# Side-chain replacements in a minibinder against a RelE/StbE family toxin

A binder at this site had to cover nonpolar side chains while accommodating the charges, hydroxyls and backbone groups beside them, all of which are costly to bury without a partner. The surface, formed largely by helices and loops, belonged to a bacterial type II toxin-antitoxin system mRNA interferase toxin of the RelE/StbE family.

Target sequence: MDKPCEVYASKRFERQLNKLPRYIQSSIQAWVASVEEEGVRKVRLLKGYHDEPLRGKRRGERSVRLSRAYRLFYTEDEHESFLIIRILEVNKHDY

Starting binder, 68 residues: QLSLSRLFNKIVIYLRGAIDALEAMIKDGDEEDREEDEEFFQVYLQKAIKYAALFIEALMEERQERRQ

This is the structural model for those sequences.
């Protein structure tokens, strides 16, 4: 059984949200809704998200692929039987 | 437990996710990307269908209560 998740947005992410392309906003909404419904660990099983832990200065954070160009960064912290998910930011990778 | 408004929002969120996955499958150049987008499509379409059914049930319950 997957632990229930509560999803929170950082102020940095809140400032970014309305500036993102519409399809990225929609992707974030789907990810958040799925995490709240089924838990982040089950959503992580969707291969297209490429959910992976970060290293170095971002140790303790994870990234999720929203598209070829956009990644969402978040943390998870355990509180007894719950996971607290904090969305930190969304970044664009220009090529 | 969810209101009609909240059920409607769930339908929109998941249906948009399914549509976006289909559009990505059309554009995918390799099979692995297409398989990943097909998985998104199937998962989000199933969720949209679930909430559409719940929305219809809530409408029917509301109509019965008004007639009583």
């Amino acid at each position: 059984m997957d632990k229930p998740c509560e999803v929170y947005a950082s102020k940095r992410f809140e400032r970014q949200l309305n500036k993102l392309p519409r399809y990225i906003q929609s992707s974030i909404q789907a990810w958040v809704a799925s995490v709240e419904e089924e838990g982040v660990r089950k959503v992580r099983l969707l291969k297209g998200y490429h959910d992976e832990p970060l290293r170095g200065k971002r140790r303790g954070e994870r990234s999720v692929r929203l598209s070829r160009a956009y990644r969402l960064f978040y943390t998870e912290d355990e509180h007894e039987s719950f996971l607290i998910i904090r969305i930190l930011e969304v970044n664009k990778h220009d090529y | 437990q969810l209101s009609l408004s909240r059920l409607f929002n769930k339908i929109v969120i998941y249906l948009r996710g399914a549509i976006d996955a289909l559009e990505a499958m059309i554009k995918d150049g390799d099979e692995e990307d297409r398989e990943e987008d097909e998985e998104f499509f199937q998962v989000y379409l199933q969720k949209a269908i679930k909430y559409a059914a719940l929305f219809i049930e809530a409408l029917m319950e509301e109509r019965q209560e008004r007639r009583q």

All structures and outcomes were computed rather than measured, with each effect on binding judged from how a structure prediction model rated the interface. The binder met the target through helices 1 and 2. Each trial modified the best design so far, called the reference, and was compared with it.

## Trial 1: Y44N

Y44N scored far below the starting design. The tyrosine, on binder helix 2, had rested against target A30 and hydrogen-bonded to target Y49. Asparagine was probably too short to do both, and the variant could not be placed reliably.

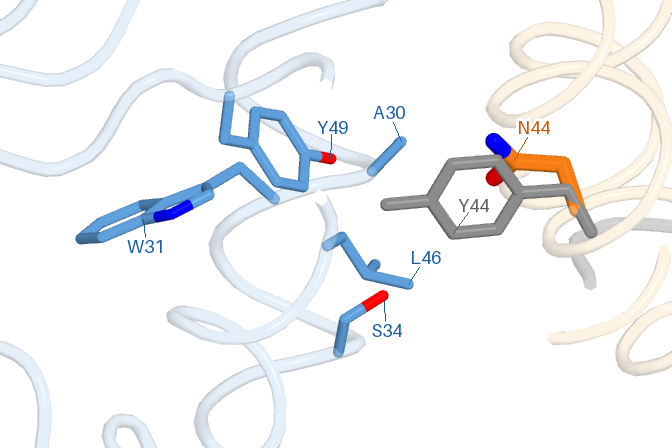
Y44N near target A30, S34 and Y49, with the old side chain gray, the new one orange and target residues blue. Here and below, any dashes link polar atoms that lie close in one sampled model; the text follows the consensus of the predictions, so the two can differ.

## Trial 2: Y44N+K47F

Y44N+K47F also fell far below the reference. Besides removing the tyrosine, it eliminated the helix 2 lysine that formed salt bridges with target E37 and E38, and no dependable complex emerged. Since Y44N was already damaging alone, the effect of K47F remained unresolved.

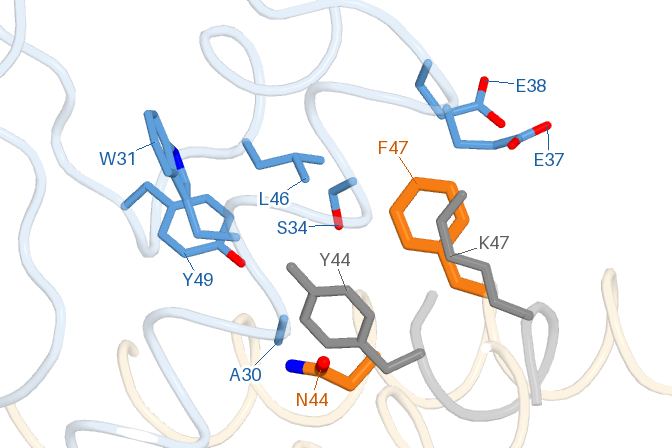
Y44N+K47F with target A30, E37, E38 and Y49.

## Trial 3: D20L

D20L scored above the reference and was carried forward. The aspartate on binder helix 1 had only grazed target Y23 and S26, whereas leucine packed against both and against target S27. A nonpolar side chain plausibly covered the aromatic ring without the cost of stripping water from a carboxylate.

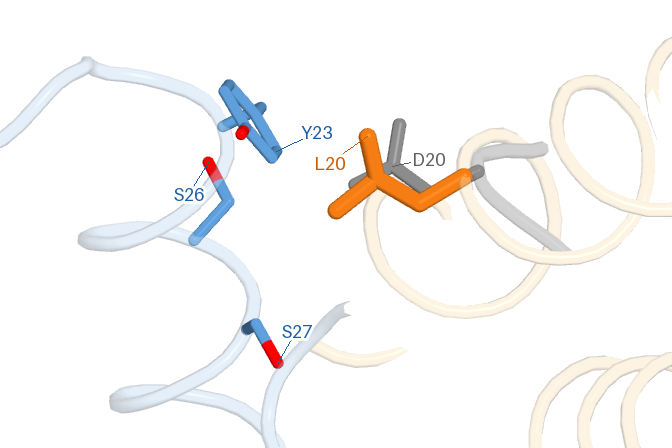
D20L beside target Y23, S26 and S27.

## Trial 4: F40D

With F40D, the design scored far below the new reference. The phenylalanine on helix 2 had lain across target L46, G48 and Y49, and its replacement left the binding geometry uncertain. Aspartate presumably offered too little surface and put charge on a largely nonpolar patch.

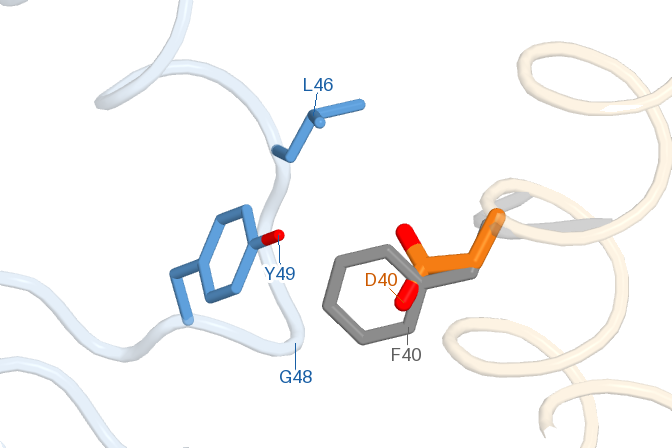
F40D laid onto the earlier design's pose, with target L46, G48 and Y49.

## Trial 5: Y14F

Y14F scored about level with the reference and was not retained. The helix 1 tyrosine had packed against target A33 and hydrogen-bonded to target E37 and the backbone of target A33 and S34. Phenylalanine simply rested against A33 and S34, while binder Y44 lost a hydrogen bond to target S34. Ring packing apparently mattered more here than the hydroxyl.

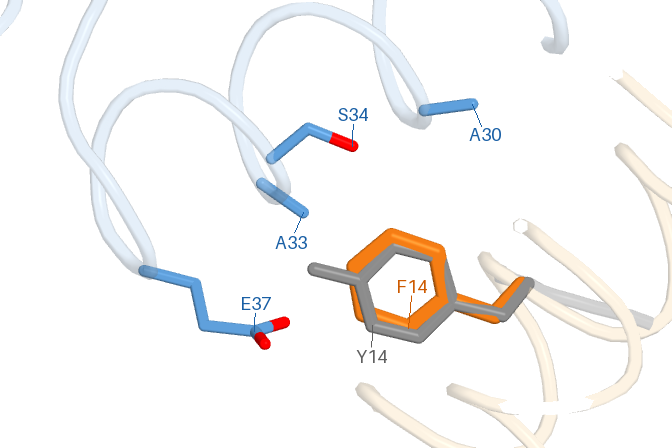
Y14F beside target A33, S34 and E37.

## Trial 6: A24E+E36I

The pair A24E+E36I scored far below the reference. Binder A24, on helix 1, had made no consistent target contact, but binder E36, on helix 2, had lain against target K47 and G48 and hydrogen-bonded to target H50. The variant had no reliable placement. Isoleucine's inability to keep that bond was a possible cause, although neither replacement was tested alone.

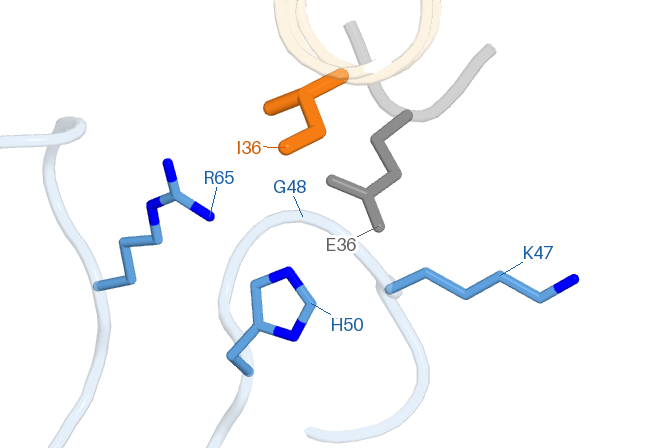
E36I with target K47, G48, H50 and R65.

## Trial 7: E36R

E36R left the design far below the reference, without a trustworthy pose. It exchanged the glutamate bonded to target H50 for a longer, positively charged side chain. Arginine probably suited neither that hydrogen bond nor the basic surroundings of target K47 and R65.

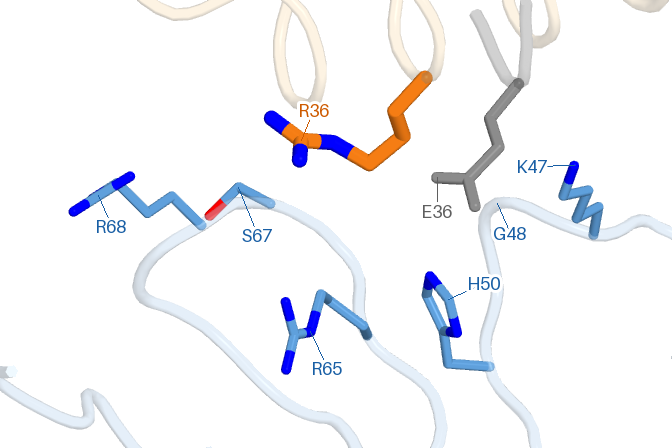
E36R among target K47, H50, R65 and R68.

## Trial 8: F40H

F40H scored below the reference. Histidine preserved the packing against target L46, G48 and Y49, so the contacts alone did not explain the decline. Its more polar ring may have gained less from burial than phenylalanine did.

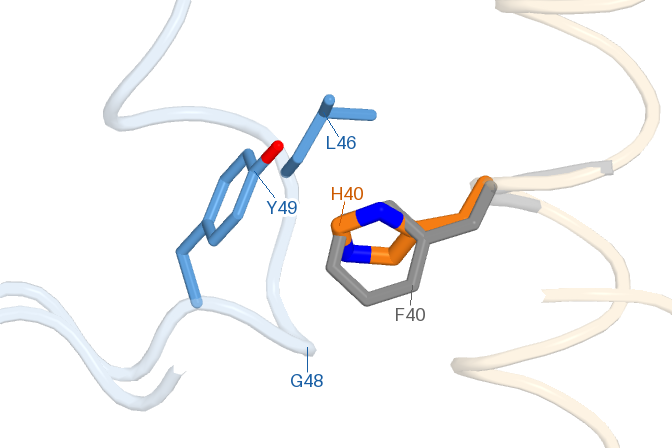
F40H against target L46, G48 and Y49.

## Trial 9: F40L

F40L scored on a par with the reference, which stayed in place. Leucine covered the same target residues, L46, G48 and Y49. Binder R16 gained packing against target S26, and binder Y44 against target Y49, while binder E36 lost its contact with target G48. Alongside the aspartate and histidine results, this suggested that position 40 needed nonpolar bulk more than aromaticity.

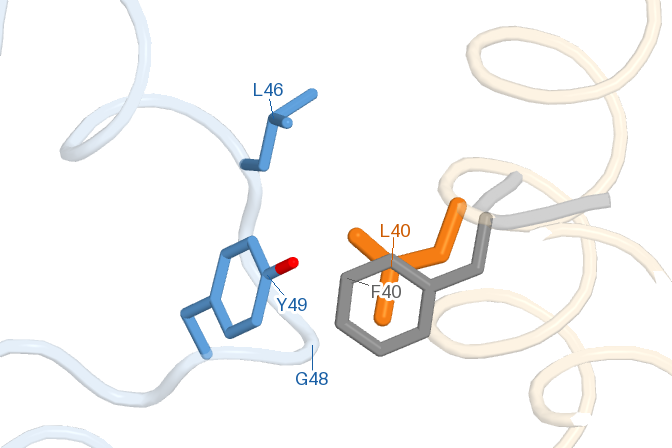
F40L against target L46, G48 and Y49.

## Trial 10: E39V+K50Q

Together, E39V+K50Q scored far below the reference and yielded no convincing complex. On helix 2, binder E39 had packed against target L46 and hydrogen-bonded to the backbone of target K47, while binder K50 had formed a salt bridge with target E37. Valine lacked a side-chain acceptor and glutamine lacked the charge, so either loss could have contributed.

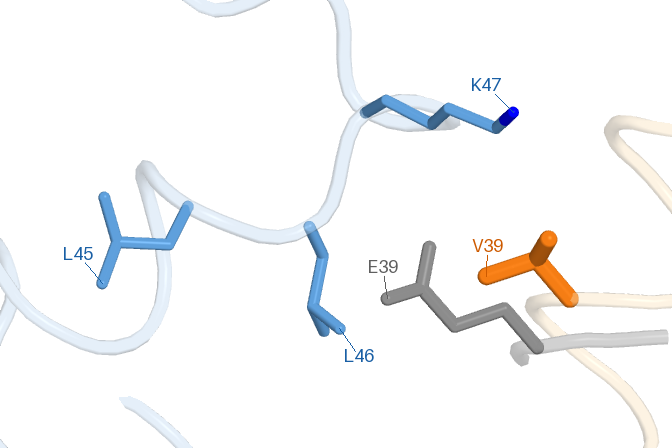
E39V near target L45, L46 and K47.

## Trial 11: D33Y+E36Q

D33Y+E36Q came in below the reference. On helix 2, binder D33 had only brushed target R65, whereas tyrosine packed against target R65 and R68. Binder Q36 kept the contact with target G48 and the hydrogen bond to target H50, but lost the packing against target K47. Removing negative charge near target arginines may have outweighed the added packing, though the two effects were not separated.

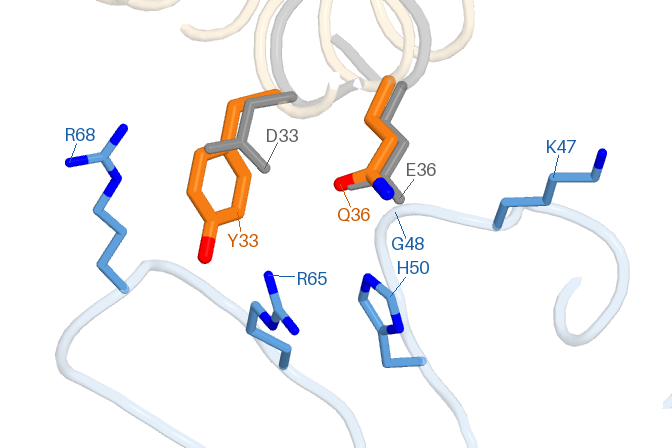
D33Y+E36Q with target G48, H50, R65 and R68.

## Trial 12: E39F

E39F scored far below the reference, and its position on the target was unresolved. Phenylalanine could in principle have covered target L46, but could not replace the glutamate's hydrogen bond to the backbone of target K47. That loss, shared with the earlier valine variant, was a likely cause, as was crowding by the ring.

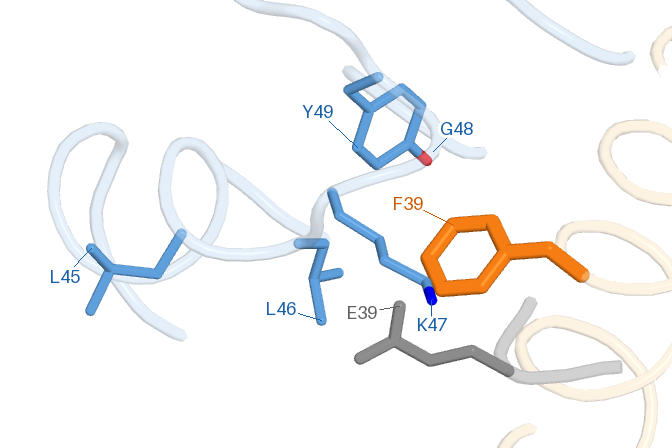
E39F beside target L46, K47 and Y49.

## Trial 13: Y44L

The Y44L variant scored far below the reference. There, binder Y44 had packed against target A30 and hydrogen-bonded to target S34 and Y49. Leucine gave no dependable pose, suggesting that nonpolar bulk was insufficient at this position.

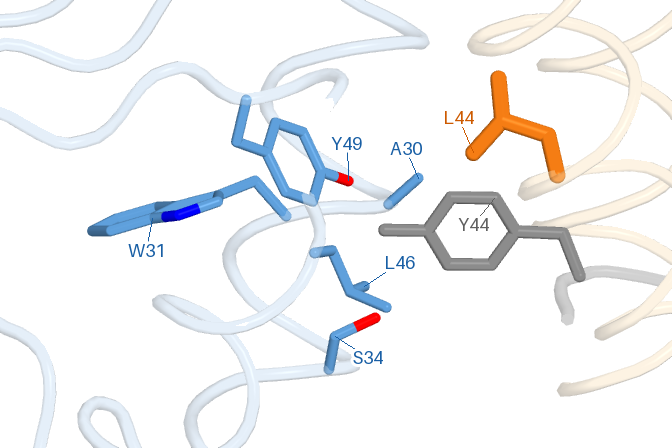
Y44L with target A30, S34 and Y49.

## Trial 14: Y44V

Y44V likewise scored far below the reference and could not be placed with confidence. Valine was shorter still and offered no hydrogen-bonding group to target S34 or Y49. Asparagine, leucine and valine together implied a need for tyrosine's long ring, its hydroxyl, or both.

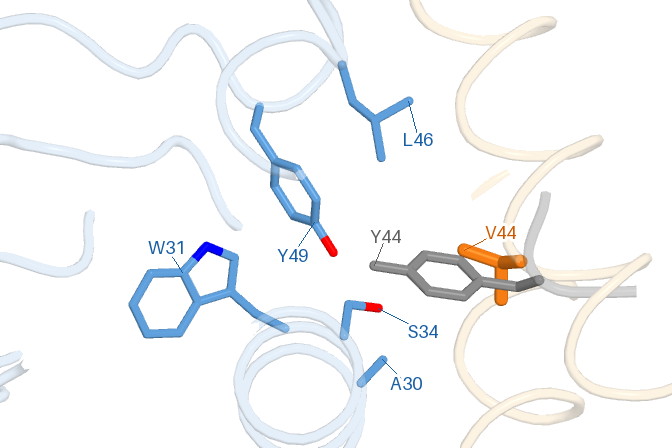
Y44V with target A30, S34 and Y49.

## Trial 15: E36D+F40D

E36D+F40D scored far below the reference, with no reliable arrangement of the chains. It shortened the binder carboxylate that had reached target H50 and removed the ring covering target L46, G48 and Y49. F40D alone had caused a large decline, so the trial said little about aspartate at position 36.

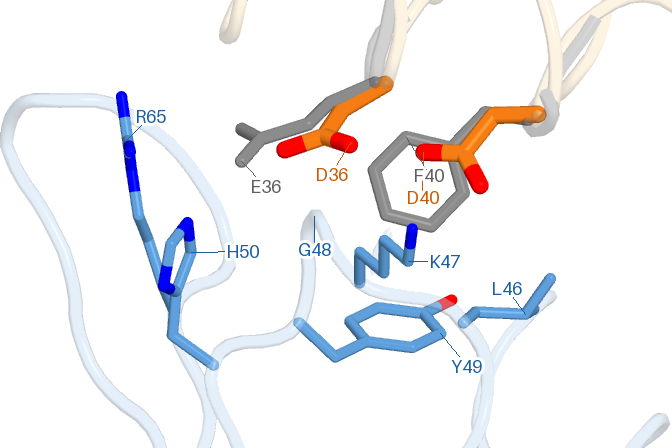
E36D+F40D laid onto the earlier design's pose, with target L46, G48, Y49 and H50.

## Trial 16: K10R+I13K

With K10R+I13K, the design scored far below the reference and its pose became uncertain. On helix 1, binder K10 had only skimmed target A33, whereas binder I13 had packed against target Q29 and A30. Burying a lysine in place of isoleucine was a plausible penalty, but a contribution from K10R could not be excluded.

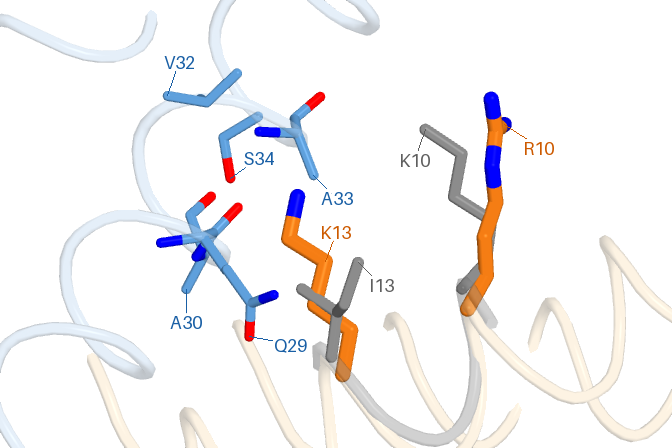
K10R+I13K laid onto the earlier design's pose, with target Q29, A30 and A33.

## Trial 17: K10L+G17S

K10L+G17S scored above the reference, and both helix 1 replacements were kept. Leucine, like the lysine before it, made only marginal contact with target A33. Glycine had grazed target A30, and serine extended that light contact to target S26 and S27, while binder L20 stopped packing against S26. These small shifts did not explain the gain or assign it to either replacement.

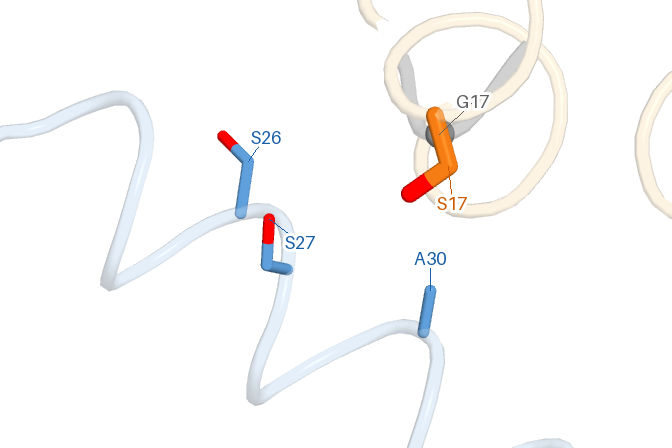
G17S near target S26, S27 and A30.

## Trial 18: A21Y

A21Y scored far below the updated reference. The helix 1 alanine had made no persistent target contact, whereas tyrosine hydrogen-bonded to target S27 and the backbone of target L66. Binder R6 gained a salt bridge with target E37, and binder L10 and I13 gained packing against target E37 and A33, respectively.

However, binder Y14 lost its hydrogen bonds to target E37 and the target A33 backbone, and binder E36 no longer packed against target K47. The bulky ring may have shifted the binder into a poorer overall fit despite the added contacts.

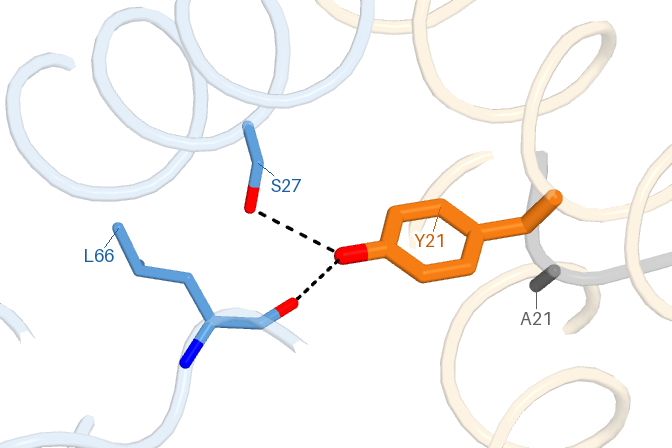
A21Y with target S27 and L66.

## The final design: K10L+G17S+D20L

The best design combined the replacements from trials 3 and 17. It scored far above the start, and its interface was predicted with confidence.

Final sequence: QLSLSRLFNLIVIYLRSAILALEAMIKDGDEEDREEDEEFFQVYLQKAIKYAALFIEALMEERQERRQ

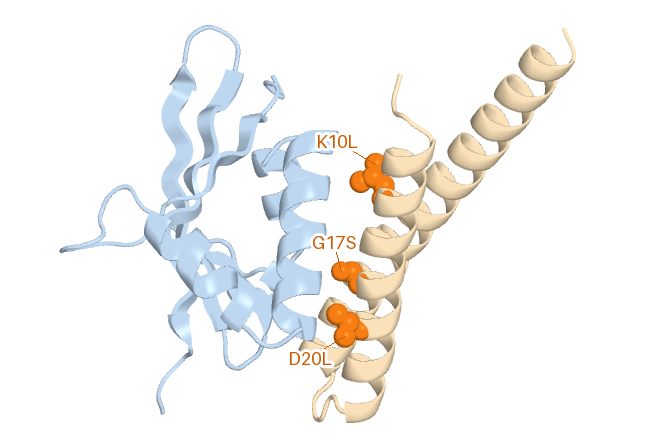
The final complex, with the target pale blue, the binder pale orange and the side chains changed by K10L+G17S+D20L as orange spheres.

## What the predictions favored

On binder helix 2, the predictions favored tyrosine at position 44, reaching target S34 and Y49, and phenylalanine or leucine at position 40, covering target L46, G48 and Y49. Glutamate was preferred at position 39 for the backbone of target K47, and at position 36 for target H50 and, in the final model, a salt bridge with target R65. Binder V43 packed against target L46, while binder R6, K47, K50 and Y51 met the acidic stretch of target E36 to E38, although none of these was tested alone.

On helix 1, the predictions favored leucine over aspartate at position 20, beside target Y23, and L10 with S17 as a pair. Position 14 accepted tyrosine or phenylalanine, and I13 remained against target Q29 and A30.

The replacements to avoid for predicted binding were smaller side chains at position 44, polar or charged ones at 40, charge reversal at 36, nonpolar ones at 39 and a bulky ring at 21.